# Side-chain choices in a nanobody against a SUEL-type lectin domain

An aspartate on a target loop, paired with two binder arginines, was the most distinctive residue of the starting site. Nearby, aromatic side chains on the target's strands met nonpolar binder residues. The target was a SUEL-type lectin domain-containing protein from Nothobranchius, and the binder was a 121-residue nanobody. All structures and binding outcomes described here were computed, and none was measured.

Target sequence: MASGLLFLLLLGIGGNMFSEAVSPIDHLIVCEDSMAELKCPQDQGIHVYYAVYGRHDTTTCSFGRPPSQLQNVTCFSFTKLITKNCNGKYNCRITASNSEFGDPCVGTYKYLDVAYSCMYPL

Starting nanobody: QLQLVETGGGLVKPGGSLRLSCVVSGFTIELRWTAWVRQAPGKELEWVSSILGVMDLIYYEDSVKGRFTISTDNAKNTLYLQMSSLKPEDTAVYYCARARGRYGRDGFDHWGQGTQVTVSS

The two are predicted to dock like this:
């Protein structure tokens, strides 16, 4: 763990707040009906930590959406579909849609949240 | 509506303990990086600790390691900071904040109002 390697200051504003030792875990956020693409260098494989489809906050994927579509922040389900389809591959594409993942609640604008990293083969 | 509300501050003697709470609405705390950040009188903001509950990932600023413990209660949508062995240097307003990216790397996009912690004889 890169403990103690932490930044101070600035409230999401510029400057070098981070050390060069960056965490390998990435979040991929893909709004409903958009294409999700997980991508690694060809000599590495995708490793999915978790994936969630739905809504778990009011601000992600919110531009132009009426408030009524953003309020239900318990509208989500964990899914193993990304793990099943993508682990070990160097790239993987899936549409962030109700038809792929099921609809955890009607009337809420949804997104796919995938935490993954790229790993060298064992 | 997105809100973060801190409670649990107060006056405590050196060596004492306090537990801060941050009740969150408008997002599911388990799935977002959240943090405690403090500001001492006349000083700049200082990051204290961050957590991502779904993965049990926790980081601390060096001066608080071993004395402070960050945690969440996902059923209550609440972030905690258990502080022990408090020192006068820990005197500050403590804020609960939601990170934009990983552990606050890209800063914080939403803040609570803060709760005052004063460590004094």
């Amino acid at each position: 763990m890169a403990s103690g390697l932490l930044f101070l200051l600035l409230l999401g504003i510029g400057g070098n707040m981070f050390s060069e030792a960056v965490s390998p875990i990435d979040h991929l956020i893909v709004c409903e009906d958009s294409m999700a693409e997980l991508k690694c260098p060809q000599d590495q494989g995708i490793h999915v930590y978790y994936a969630v489809y739905g809504r778990h906050d009011t601000t992600t994927c919110s531009f132009g959406r009426p408030p009524s579509q953003l309020q239900n922040v318990t509208c989500f389900s964990f899914t193993k579909l990304i793990t099943k389809n993508c682990n070990g591959k160097y790239n993987c594409r899936i549409t962030a849609s109700n038809s792929e993942f099921g609809d955890p609640c009607v009337g809420t604008y949804k997104y796919l949240d995938v935490a993954y990293s790229c790993m060298y083969p064992l | 509506q997105l809100q973060l509300v801190e409670t649990g501050g107060g006056l405590v003697k050196p060596g004492g303990s306090l537990r801060l709470s941050c009740v969150v609405s408008g997002f599911t705390i388990e799935l977002r990086w959240t943090a405690w950040v403090r500001q001492a009188p006349g000083k700049e903001l200082e990051w204290v600790s961050s957590i991502l509950g779904v993965m049990d990932l926790i980081y601390y600023e060096d001066s608080v390691k071993g004395r402070f413990t960050i945690s969440t209660d996902n059923a209550k949508n609440t972030l905690y900071l258990q502080m022990s062995s408090l020192k006068p240097e820990d005197t500050a307003v403590y804020y609960c904040a939601r990170a934009r990216g990983r552990y606050g790397r890209d800063g914080f996009d939403h803040w609570g109002q803060g709760t005052q912690v004063t460590v004094s004889s």

Numbering runs sequentially along each chain and follows no antibody scheme. Every mutation was made in the binder, whose three binding loops are CDR1, CDR2 and CDR3.

Round 1. The CDR3 mutation p.Arg102Leu weakened predicted binding relative to the start. Arg102 had formed a salt bridge with target Asp26, hydrogen-bonded to the backbone of target Ser23 and Ile25, and rested against Ile25. The variant could not be placed reliably, plausibly because leucine can supply none of those polar interactions. Arginine was kept.

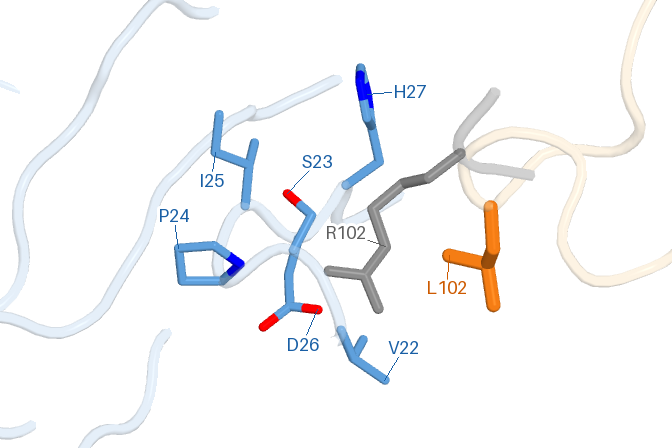
The p.Arg102Leu variant is laid onto the earlier pose near target Ser23, Ile25 and Asp26, with the old side chain gray, the new one orange and target residues blue. Dashes in these pictures mark polar contacts in a single prediction; a bond that most other predictions lack is treated as absent in the text.

Round 2. With p.Arg105Met, also in CDR3, the design scored below the start. Arg105 had lain against target Phe18, whereas the variant had no dependable binding geometry. Methionine is long but lacks the flat, charged group that can stack on an aromatic ring, which may explain the loss.

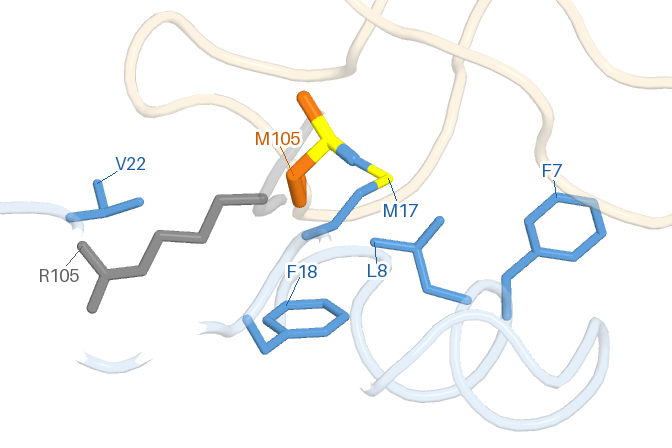
The p.Arg105Met site is shown with target Met17, Phe18 and Val22.

Round 3. In CDR1, p.Gly26Tyr left predicted binding about the same. The backbone hydrogen bond to target Thr58 survived a shift in pose, and the new ring touched target Thr58 and Gln71. The added contact brought no evident benefit, so glycine stayed.

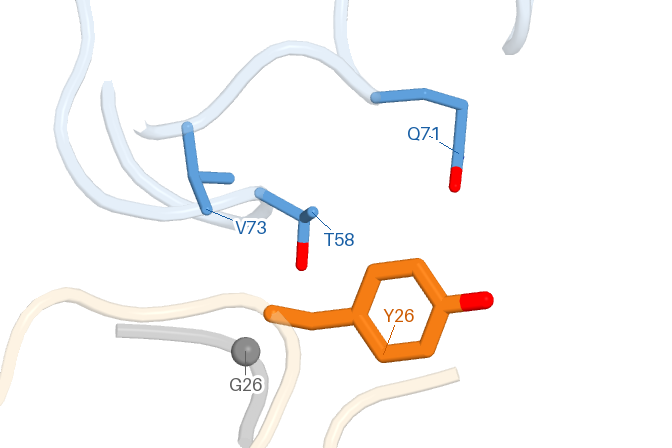
Target Thr58, Gln71 and Val73 are drawn around p.Gly26Tyr.

Round 4. The CDR3 variant p.Arg98Tyr scored about level with the start. Arg98 had made a salt bridge to target Asp57 and a hydrogen bond to target Thr59, while tyrosine found no lasting partner. As the binder moved, however, its Ser50 reached target Phe18, its Tyr103 met target His27, and its Arg105 hydrogen-bonded to the backbone of target Ile25. These gains may have offset the loss, but the mutation was not adopted.

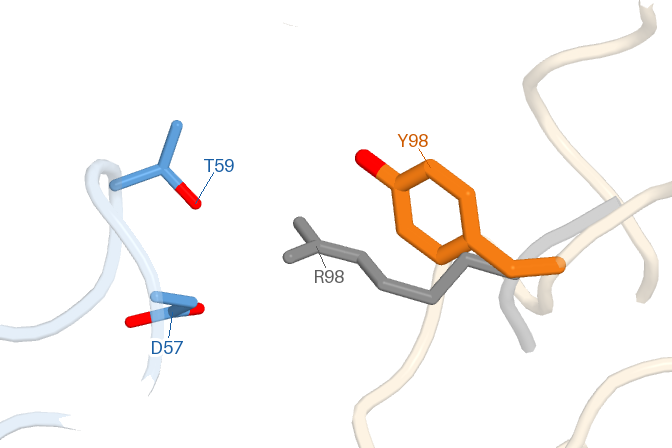
The p.Arg98Tyr site appears with target Asp57 and Thr59.

Round 5. Predicted binding was weaker after p.Leu52Met in CDR2. Leu52 had only grazed target His27, yet the variant gave no trustworthy pose. So slight a contact did not explain the result, and leucine remained.

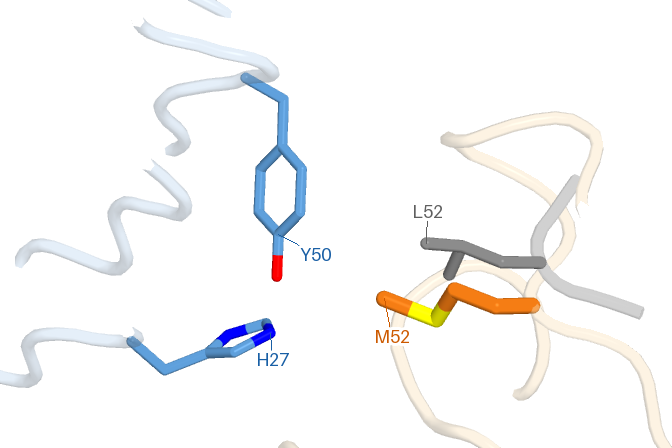
Target His27 and Tyr50 are shown near p.Leu52Met.

Round 6. The CDR1 mutation p.Thr28Phe scored below the start. Thr28 had shared a backbone hydrogen bond with target His56, hydrogen-bonded to the backbone of target Val73 and touched target Phe76. With phenylalanine, the binder's placement became uncertain. A large, rigid ring may have been too bulky where the two backbones ran so close.

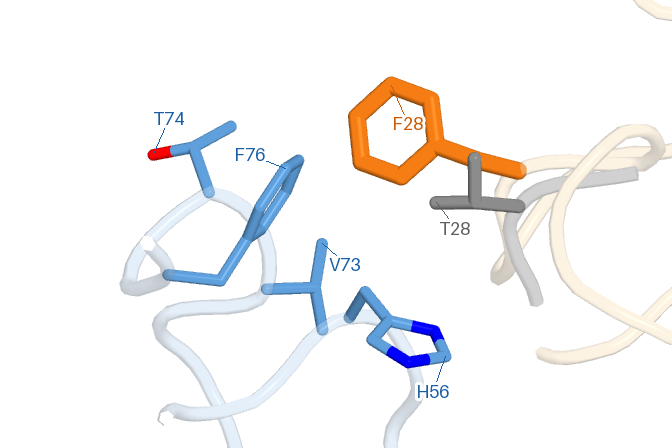
The p.Thr28Phe site is drawn with target His56, Val73, Thr74 and Phe76.

Round 7. Predicted binding was essentially unchanged by p.Arg100Asn in CDR3. Neither side chain held a persistent target contact, which probably explained the tolerance, although the pose moved and binder Trp47 met target Met17. The start remained the best design so far.

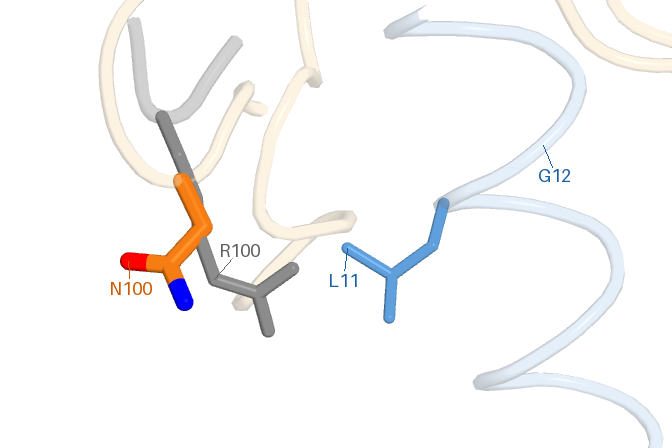
Target Leu11 and Gly12 appear alongside p.Arg100Asn.

Round 8. With p.Gly101Trp in CDR3, predicted binding was far stronger. Glycine had made no stable contact. In an adjusted pose, tryptophan lay against target His27, Ile29, His56, Thr60 and Asp113, and hydrogen-bonded to Thr60. Its broad ring, which carries a hydrogen-bond donor, apparently suited this partly polar space between the target's strands and loop. Replacing glycine may also have stiffened CDR3. This variant became the best design so far.

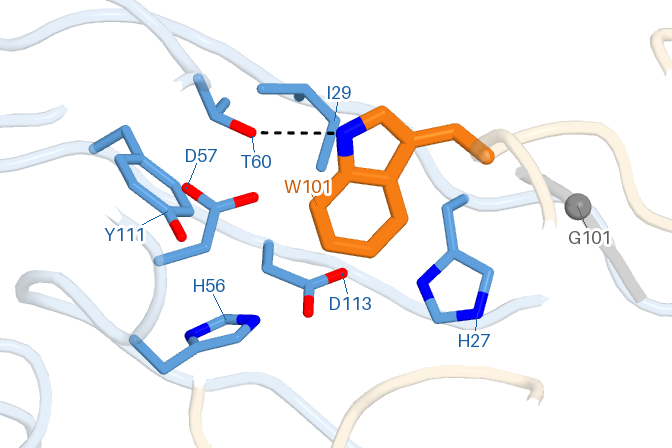
The p.Gly101Trp site is shown with target His27, Ile29, His56, Thr60 and Asp113.

Round 9. Added to that design, p.Thr28Met scored above it and was carried forward. Methionine kept the backbone bond to target His56 and the contact with target Phe76. It gave up the hydrogen bond to target Val73 but nestled against His56, Val73 and Thr74, while the shifted pose parted binder Leu31 from target Val52. A flexible nonpolar chain could presumably fit where phenylalanine's ring had not.

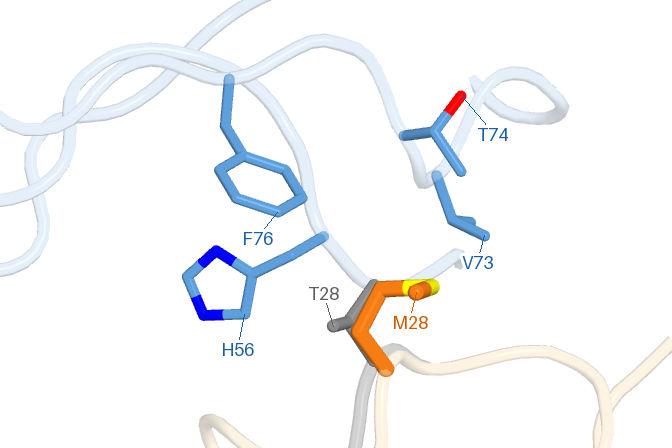
Target His56, Val73, Thr74 and Phe76 are drawn around p.Thr28Met.

Round 10. The CDR2 mutation p.Met55Ile scored about even with the best design so far and was not retained. Methionine had spanned target Ile25, Tyr49 and Tyr50, whereas the shorter isoleucine reached only Tyr50 in a shifted pose. The extra reach seemed to contribute little.

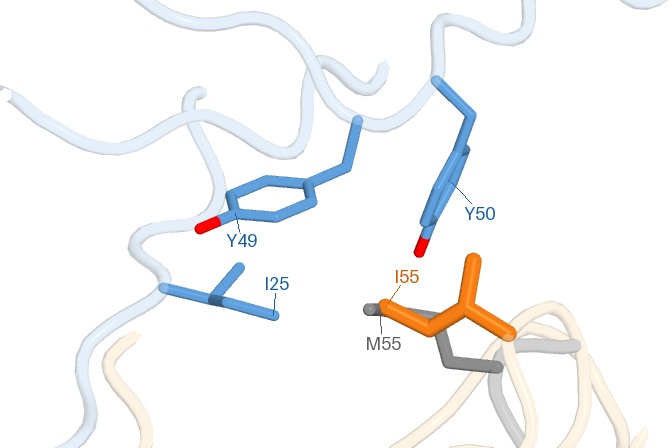
The p.Met55Ile site appears with target Ile25, Tyr49 and Tyr50.

Round 11. Predicted binding was stronger after p.Phe27Met in CDR1, and the mutation was kept. Both side chains leaned on target Asp57, so the local contact did not explain the gain. The binder did move, bringing its Leu2 against target Thr59 and its Trp47 against target Phe18. The more pliable methionine may have let these framework residues settle closer.

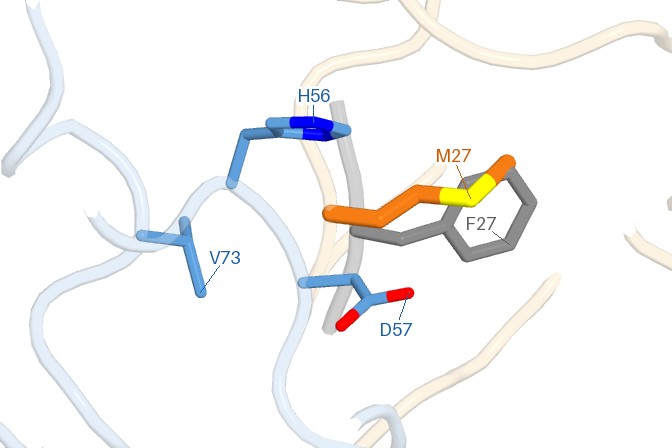
Target His56, Asp57 and Val73 are shown near p.Phe27Met.

Round 12. In CDR2, p.Val54Phe made little difference to predicted binding. Phenylalanine met target Tyr50 and Phe78 as valine had, and a change of pose brought binder Leu31 to Tyr50 too. This aromatic patch appeared to accept either size of nonpolar side chain, and valine stayed.

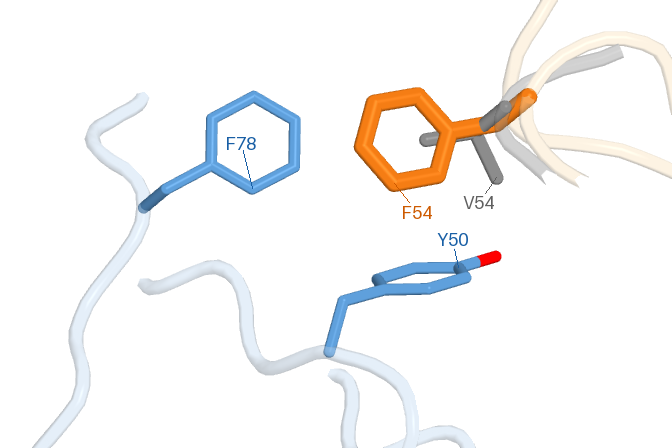
The p.Val54Phe site is drawn with target Tyr50 and Phe78.

Round 13. The CDR1 variant p.Leu31Asp scored far below the best design so far. Leu31 had sat against the rings of target His56, Phe76 and Phe78, and no reliable pose emerged with aspartate. The likely cause was lost hydrophobic packing, together with the cost of stripping water from a charge beside two phenylalanines. Leucine was retained.

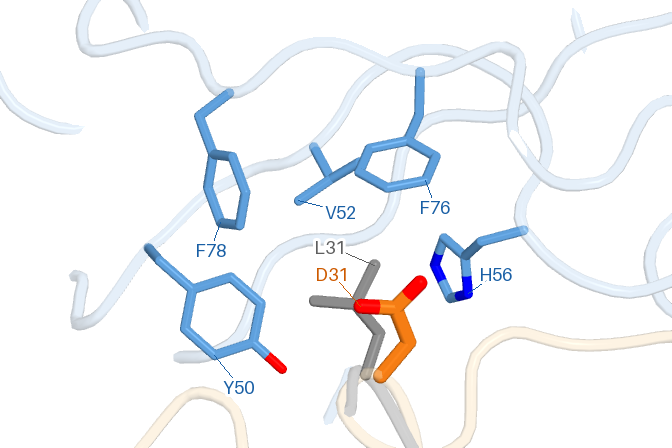
The p.Leu31Asp variant is laid onto the earlier pose beside target His56, Phe76 and Phe78.

Round 14. Predicted binding held roughly steady with p.Met28Val, so methionine stayed. In a shifted pose, valine preserved the backbone bond and packing with target His56 but lost target Val73 and Thr74. Those extra contacts were therefore unlikely to be the whole reason for the gain in round 9. Although the backgrounds differed, the residues tried at position 28 suggested a preference for nonpolar character without aromatic bulk.

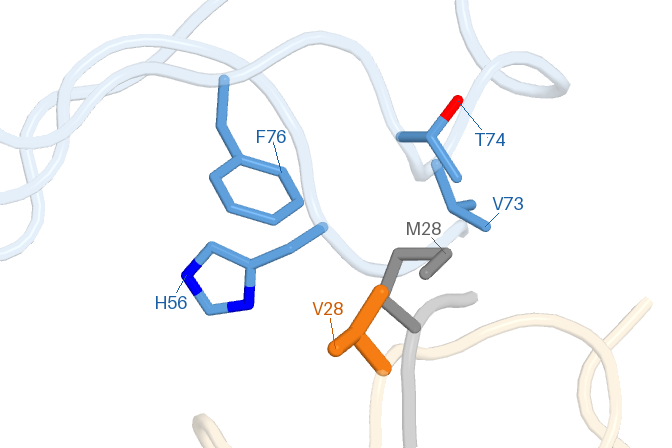
Target His56, Val73, Thr74 and Phe76 appear alongside p.Met28Val.

Round 15. Tried again, now with binder Met27 present, p.Met55Ile scored about level and was set aside. Isoleucine kept target Tyr49 and Tyr50 but lost Ile25, and the pose change separated binder Trp47 from target Phe18. As in round 10, reaching Ile25 seemed dispensable.

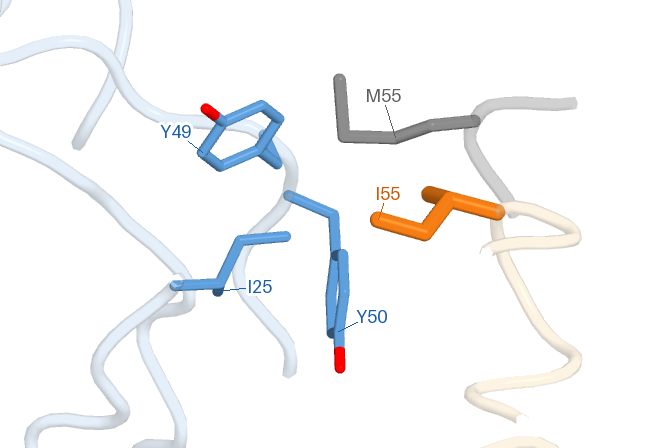
Target Ile25, Tyr49 and Tyr50 are drawn around p.Met55Ile.

Round 16. With p.Phe108Leu in CDR3, predicted binding was far weaker, and phenylalanine was kept. Phe108 had rested on target Phe18, whereas leucine made no lasting contact. In the altered pose, binder Trp47 also left Phe18, and binder Trp101 lost target His27 and Ile29 while gaining Asp26. Since losing that Trp47 contact had been tolerated in round 15, the missing ring and the displaced Trp101 were the likelier causes.

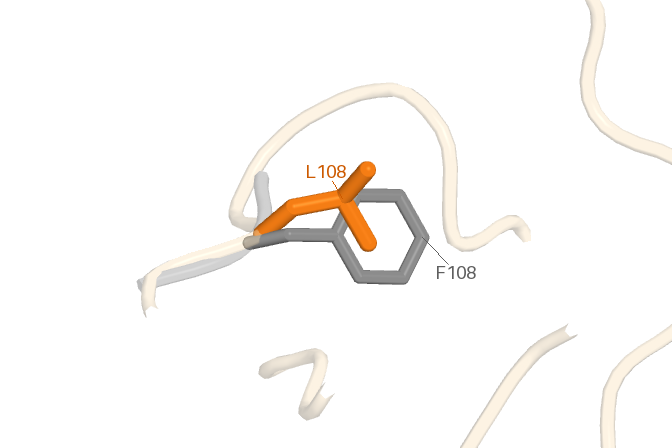
The p.Phe108Leu site is shown with the old binder laid onto the new pose and no target residue near enough to draw.

The best design overall carried p.Phe27Met, p.Thr28Met and p.Gly101Trp. It scored far above the start, and its interface was predicted with confidence.

Final nanobody: QLQLVETGGGLVKPGGSLRLSCVVSGMMIELRWTAWVRQAPGKELEWVSSILGVMDLIYYEDSVKGRFTISTDNAKNTLYLQMSSLKPEDTAVYYCARARWRYGRDGFDHWGQGTQVTVSS

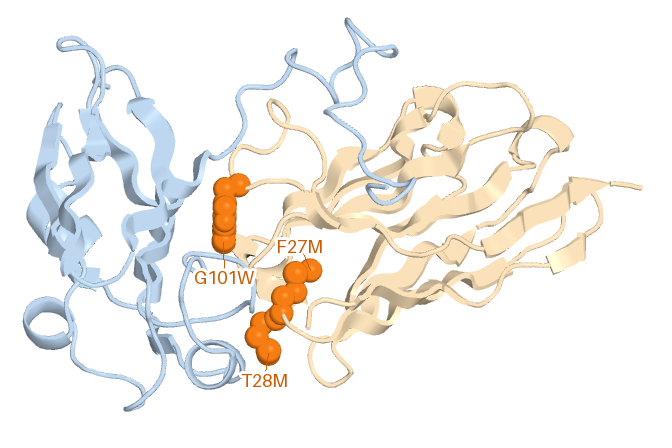
The whole final complex is shown with the target pale blue, the binder pale orange and the side chains that differ from the start as orange spheres.

Against this target, the predictions favored tryptophan at binder position 101, reaching from target His27 to Thr60, and phenylalanine at binder position 108 against target Phe18. In CDR1 they favored leucine at 31 against target Phe76 and Phe78, methionine at 27, and a modest nonpolar residue at 28, with backbone bonds to target His56 and Thr58. Binder positions 54 and 55 accepted each nonpolar residue tried beside target Tyr50. Binder Arg32 and Arg98 still paired with target Asp57, although Arg98 had been replaceable in the starting design and Arg32 went untested.

The predictions most disfavored aspartate at binder position 31 and loss of the ring at 108. They also went against phenylalanine at 28, methionine at 52, and the nonpolar replacements for binder Arg102 and Arg105, though those two arginines were varied only in the starting design and made no steady target contact in the final one.